Mutating a minibinder against a DNA methyltransferase

The target is methylated-DNA--[protein]-cysteine S-methyltransferase from Acidithiobacillaceae.

Target sequence: MDSSLGFSAPVPGIVSRWRYSVASIGTLTLEFCDAALIGLSPVFGQVEELPDLPADHPVAQALVAYAAGDFEAYERCRRRLLLRVLGTPFQQQVCRALQEIPLGQIRSYGELASRLQNTPRAVGQACRRNPIAILIPCHRVLAKDGLGGYAGEREGAALSYKKLLLQHEGVWHGQA

Starting binder sequence: NEILEILNKLIEIAYEMIEKIGERQDKAADDDDDDDEDDKKYDELYRIYFSLLQLYSIYIKLQ

Every structure and binding outcome here is a computed prediction, and none comes from an assay.

The first variant changes D to V at position 26, in the binder's first helix. D26 hydrogen-bonds to target T88, rests against F90 and reaches N118 through a backbone hydrogen bond. Would this variant be preferred over the incumbent, the best design so far? No, the incumbent is predicted to bind better. The variant has no reliable docked arrangement. Valine's side chain cannot hydrogen-bond, so losing the link to T88 may be the cause.

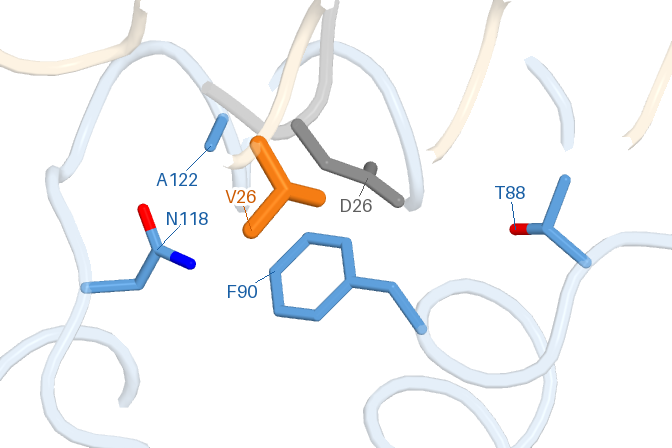
D to V at position 26 near target T88, F90 and N118, with the old side chain gray, the new one orange and target residues blue. The close-ups each come from a single predicted structure, whose polar contacts are dashed; the discussion ignores those that don't recur across predictions.

Next comes A to V at position 28, in the loop between the binder's helices, where alanine only grazes target T119 and R121. What verdict describes the predicted effect on binding? None. V28 lies against target R121 and A122 and makes a backbone hydrogen bond to T119, but these added contacts bring no clear benefit, and alanine stays.

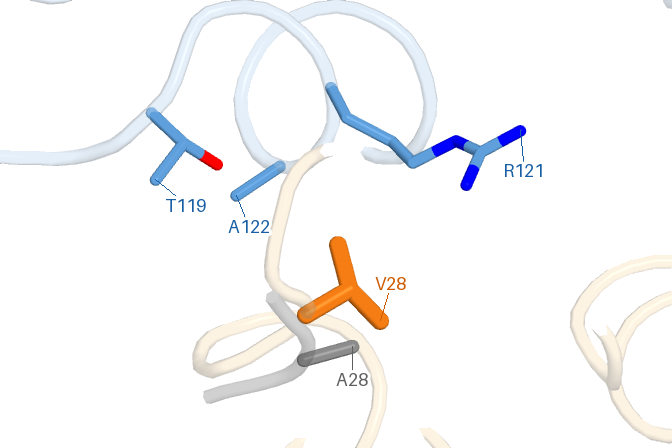
A to V at position 28, with target T119, R121 and A122.

Binder Q25, in the first helix, hydrogen-bonds to target R129. How, does Q to E at position 25 change binding? It erodes predicted binding. The complex cannot be modelled with confidence. Glutamate beside arginine looks attractive, but another negative charge next to binder D26 and the acidic loop may be unwelcome.

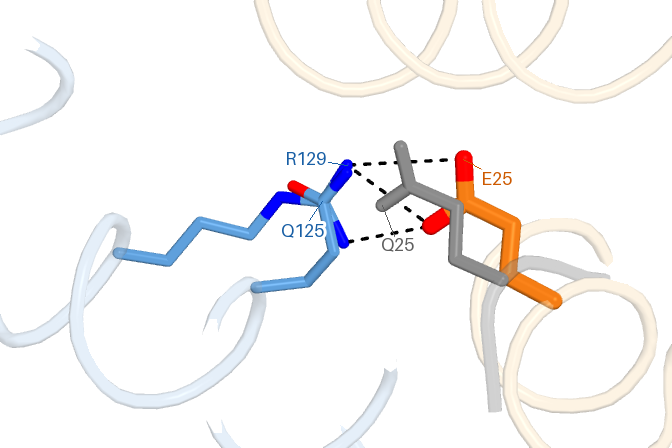
Q to E at position 25, with target Q125 and R129.

Binder L53, in the second helix, sits against target V15. Is it true that L to Y at position 53 would leave binding unaffected? No, binding is expected to drop. No dependable binding arrangement emerges. Tyrosine's long, rigid ring may fit poorly in a space that suits a compact nonpolar side chain.

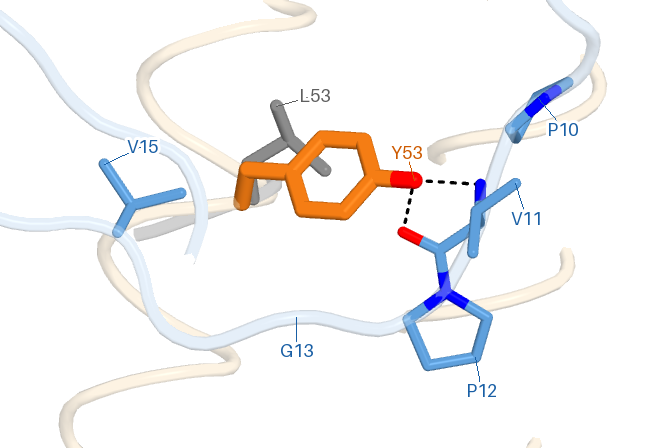
L to Y at position 53, with target P10, P12, G13 and V15.

Binder E19, in the first helix, makes only faint contact with target T88. Is E to Q at position 19 affinity-enhancing, affinity-reducing or neutral? It is predicted to be strongly affinity-enhancing, and the variant becomes the incumbent. Q19 settles against target T88 and hydrogen-bonds to the backbone of G87 and T88. An amide can donate hydrogen bonds to backbone carbonyls, which a charged carboxylate cannot, and this probably explains the gain. Elsewhere, binder D39 gains a salt bridge to target R128, while binder Q25 loses its bond to R129.

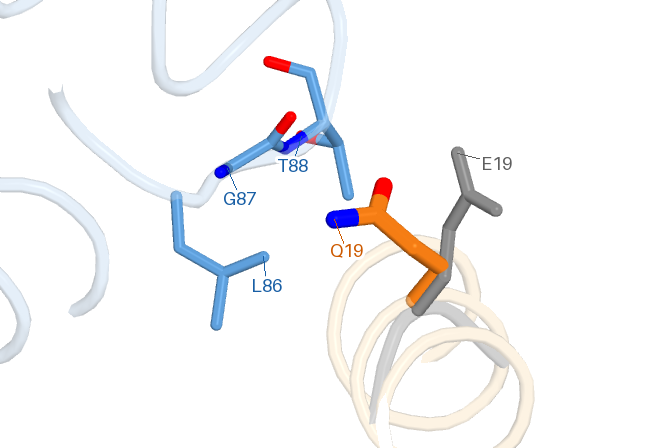
E to Q at position 19, with target L86, G87 and T88.

In the binder's loop, A29 just brushes target R121. Would A to G at position 29 be preferred over the incumbent? No, the prediction favors the incumbent. G29 is similarly peripheral, and binder Q25 even recovers its hydrogen bond to target R129, so the contacts do not explain the decline. Glycine may make the loop too flexible.

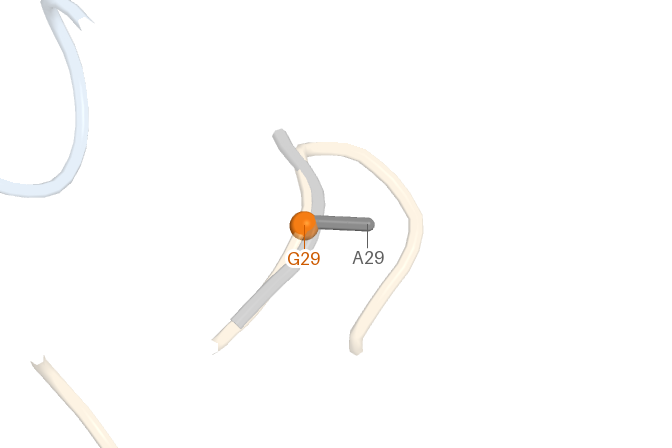
A to G at position 29, with no target residue close enough to draw.

Binder Y49, in the second helix, leans on target P10. What does Y to K at position 49 do to predicted binding? Decline, and a steep one. The variant finds no convincing placement on the target. A flexible, charged lysine is probably a poor substitute for an aromatic ring against nonpolar proline.

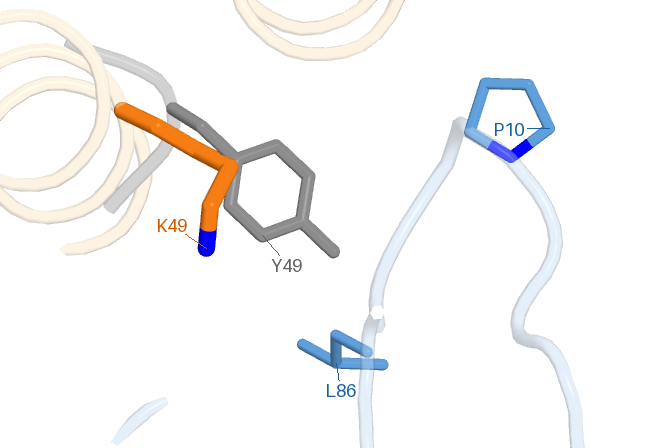
Y to K at position 49, with target P10 and L86.

From the first helix, binder Y15 covers target A9, P10 and L86. Briefly, how does Y to W at position 15 change binding? It sharply erodes predicted binding. W15 keeps A9 and L86, and touches target S8 with a hydrogen bond to its backbone, but lets go of P10. Binder I18 also loses target L86, and binder Q19 its bond to the T88 backbone. The larger ring seems to disturb a closely fitted patch.

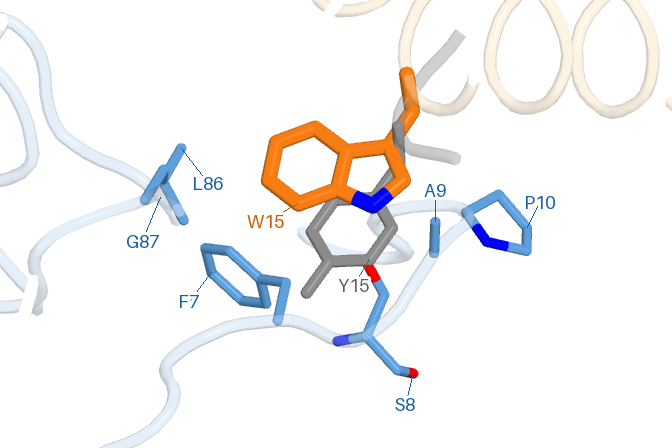
Y to W at position 15, with target S8, A9, P10 and L86.

Binder Y56, late in the second helix, lies against target P12. Would Y to W at position 56 leave binding unaffected? No, predicted binding rises, and this variant becomes the incumbent, with Q19 retained. W56 covers both P12 and G13, and its broader ring plausibly suits this stretch of target loop, where glycine leaves the backbone exposed. Distant contacts shift too: target R129 trades binder D39 and D43 for Q25 and D26, and binder Q19 loses its bond to the T88 backbone.

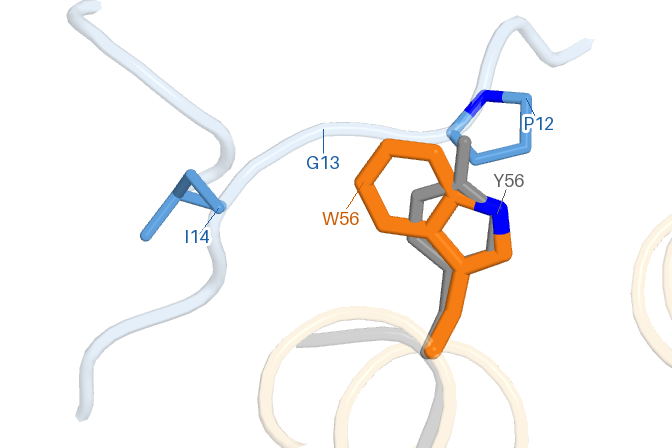
Y to W at position 56, with target P12, G13 and I14.

Early in the second helix, binder D35 forms a salt bridge with target R121 and a hydrogen bond with Q125. Does D to H at position 35 enhance affinity, reduce it or count as neutral? It is predicted to be neutral, so aspartate stays. H35 rests against R121 and hydrogen-bonds to it, suggesting that another polar contact can stand in for the charge pair.

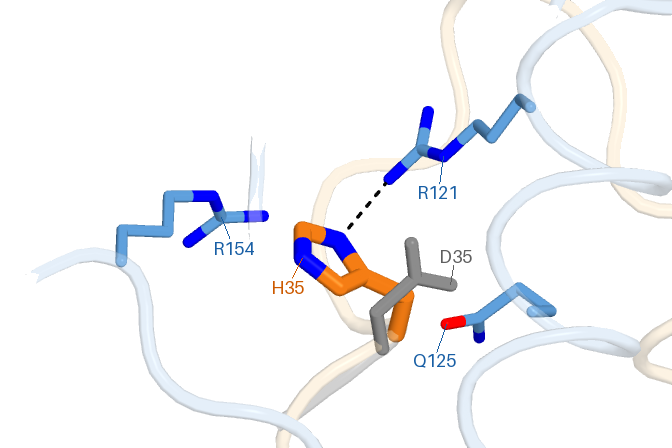
D to H at position 35, with target R121 and Q125.

Binder Y15 now touches target P10 and L86. Would Y to P at position 15 be preferred over the incumbent? No, the incumbent is predicted to bind far better. The variant yields no trustworthy docked structure. Proline removes the aromatic surface and tends to break helices, and either could be responsible.

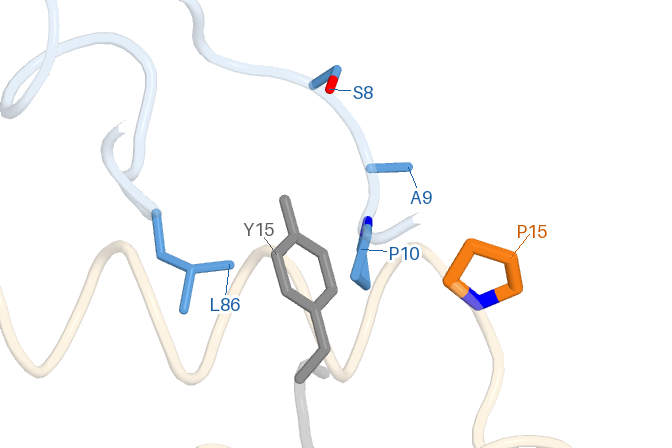
Y to P at position 15, laid onto the earlier design's pose, with target A9, P10 and L86.

Binder D26 now has a salt bridge to target R129 alongside its contacts with T88, F90 and N118. Which word sums up D to S at position 26? Decline, predicted to be large. S26 keeps F90 and N118 but loses both the T88 hydrogen bond and the salt bridge. Binder D39 picks up R129, evidently without compensating. Together with the valine result, this suggests that the site needs aspartate's charge and hydrogen-bonding reach.

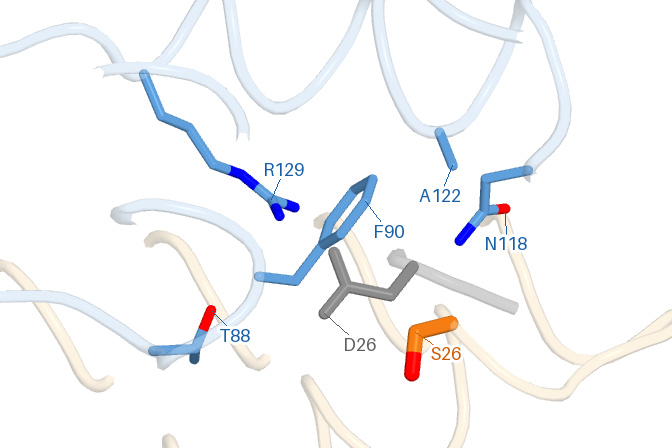
D to S at position 26, with target T88, F90, N118 and R129.

In the incumbent, binder Q25 lies along target Q125 and hydrogen-bonds to R129. What, in short, does Q to Y at position 25 do? It weakens predicted binding. Y25 touches both residues but makes no hydrogen bond to R129, and the salt bridges from binder D26 to target R129 and from binder D35 to target R121 disappear. Since glutamate also fares worse, a slim, neutral amide seems to suit this polar spot.

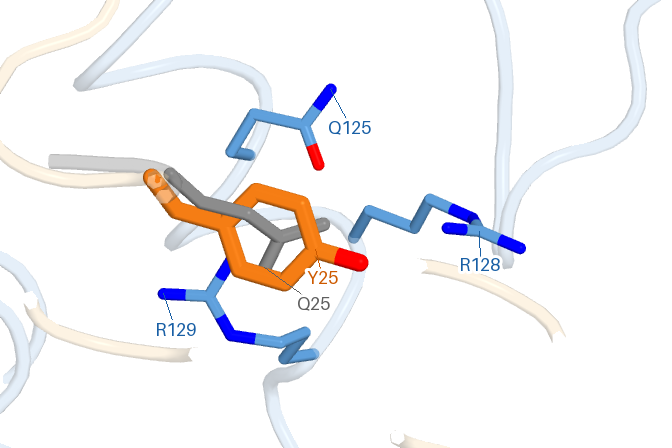
Q to Y at position 25, with target Q125, R128 and R129.

With W56 in place, binder Y49 rests on target L86. Is it true that Y to K at position 49 would leave this design's binding unaffected? No, predicted binding falls sharply. Again the complex cannot be placed with confidence. Whether its neighbor is P10 or L86, this position appears to need a ring's nonpolar face more than a charge.

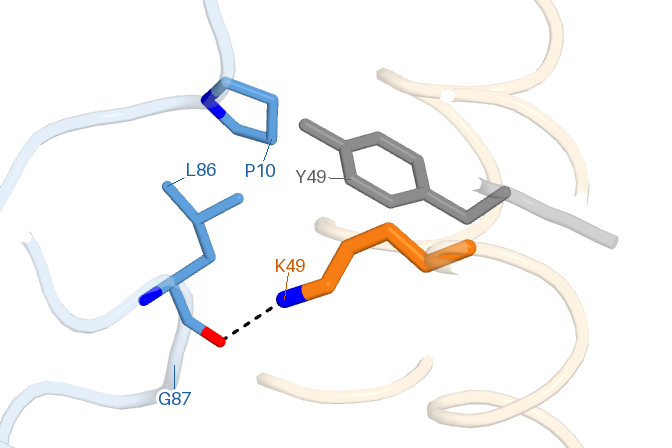
Y to K at position 49, with target P10, L86 and G87.

Binder S57, in the second helix, touches target I14 and hydrogen-bonds to the backbone of G13 and V15. How should S to T at position 57 be classified: enhancing, reducing or neutral? It is affinity-enhancing in the prediction, and T57 joins Q19 and W56 in the new incumbent. Threonine keeps the V15 bond and the I14 contact, though the G13 bond goes. Its extra methyl group may fit more snugly against I14 while the hydroxyl still serves the backbone.

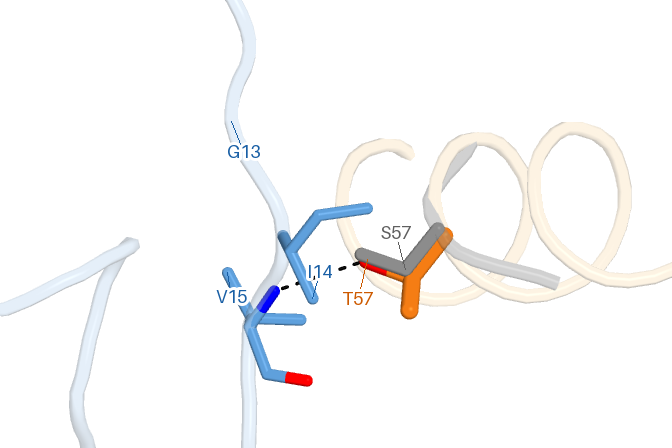
S to T at position 57, with target G13, I14 and V15.

Binder L53 now spans target P12 and V15. Would L to N at position 53 be preferred over the incumbent? No, its modelled binding is much weaker. N53 reaches only V15, while binder F50 loses target V15 and R17, and binder Y15 loses target A9. A polar amide probably suits this nonpolar patch badly. With tyrosine also disfavored, both size and hydrophobicity seem to matter.

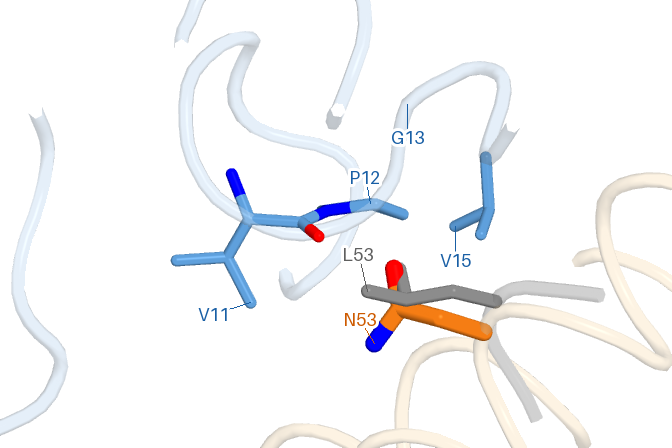
L to N at position 53, with target P12, G13 and V15.

In the design carrying T57, binder D26 still engages target T88, F90, N118 and R129. What verdict fits D to S at position 26 here? Decline, again large in the prediction. Serine once more gives up the T88 hydrogen bond and the R129 salt bridge, and binder Y15 and I18 slip off target L86. The repeat supports the idea that aspartate helps hold the first helix in place.

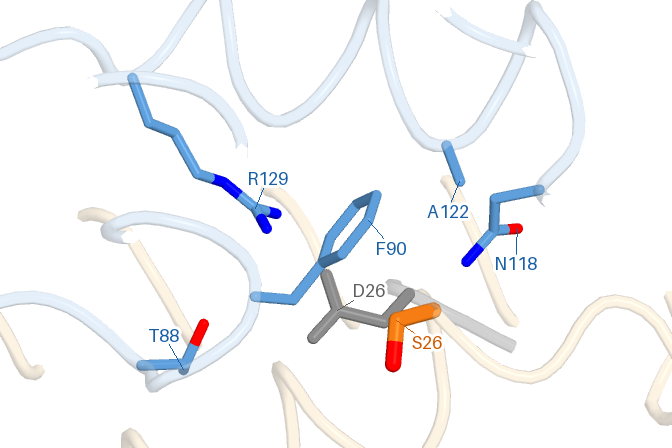
D to S at position 26, with target T88, F90, N118 and R129.

Binder D39, in the second helix, lies against target R128 and forms a salt bridge with it. How does D to E at position 39 change binding? It leaves predicted binding about as it is, and aspartate stays. E39 preserves both interactions and adds a hydrogen bond to target Q125. Arginine's flexibility probably lets it pair with an acid of either length.

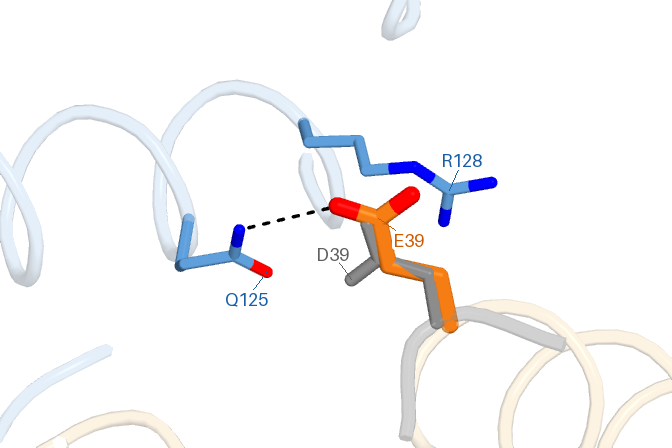
D to E at position 39, with target Q125 and R128.

Binder G22, in the first helix, scarcely reaches target T88 and R129. Would G to W at position 22 leave binding unaffected? No, a large drop is predicted. W22 presses against target L86, G87, T88 and R129, but binder I18 and Y46 lose L86, and binder Q19 loses its bond to G87. The bulky ring seems to wedge in at the expense of better contacts.

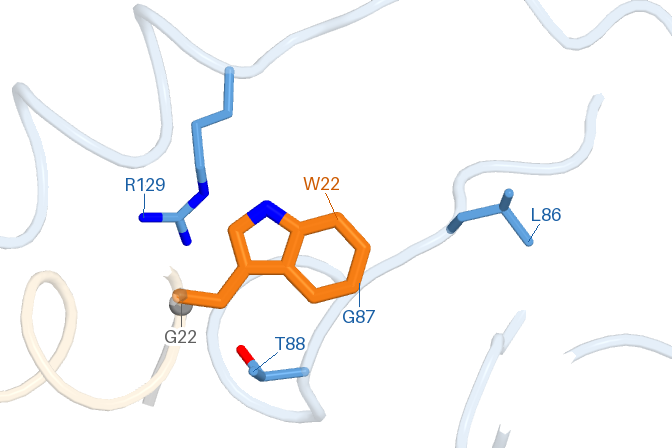
G to W at position 22, with target L86, G87, T88 and R129.

The best design overall carries three mutations: E to Q at position 19, Y to W at position 56 and S to T at position 57. It is predicted to bind far better than the starting design, and its interface is modelled with confidence.

Final binder sequence: NEILEILNKLIEIAYEMIQKIGERQDKAADDDDDDDEDDKKYDELYRIYFSLLQLWTIYIKLQ

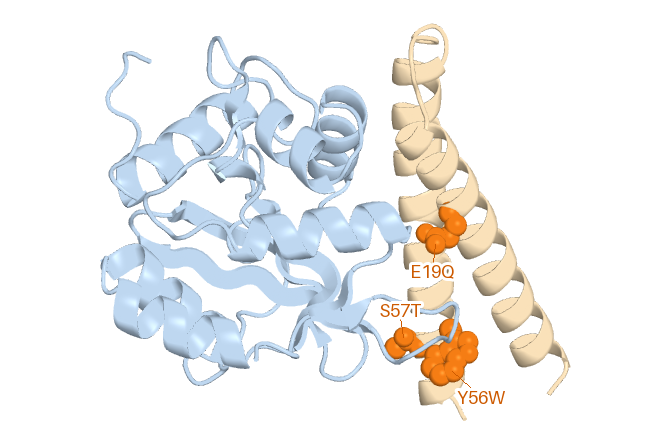
The whole final complex, with the target pale blue, the binder pale orange and the side chains that differ from the start as orange spheres.

What does this target want from a binder? Along its nonpolar surface, from A9 to V15 and at L86, the predictions favor closely fitted side chains: tyrosine at binder positions 15 and 49, leucine at 53, tryptophan at 56 and threonine at 57. Binder I11, I18, Y46, F50 and I60 also contact this surface, though no variant tests them.

On the polar side, the predictions favor glutamine at binder position 19 for the backbone around target G87, glutamine at 25 for target Q125 and R129, and aspartate at 26 for target T88 and R129. There is more latitude at binder positions 28, 35 and 39, where valine, histidine and glutamate, respectively, make little difference.

The predictions argue against extra bulk at binder positions 15, 22, 25 and 53, lysine at 49, asparagine at 53, proline at 15, glycine at 29, negative charge at 19 or 25, and loss of the acid at 26. Added contacts alone are a poor guide: tryptophan is favored at 56, where it extends an existing contact, and disfavored at 15 and 22, where it appears to displace its neighbors.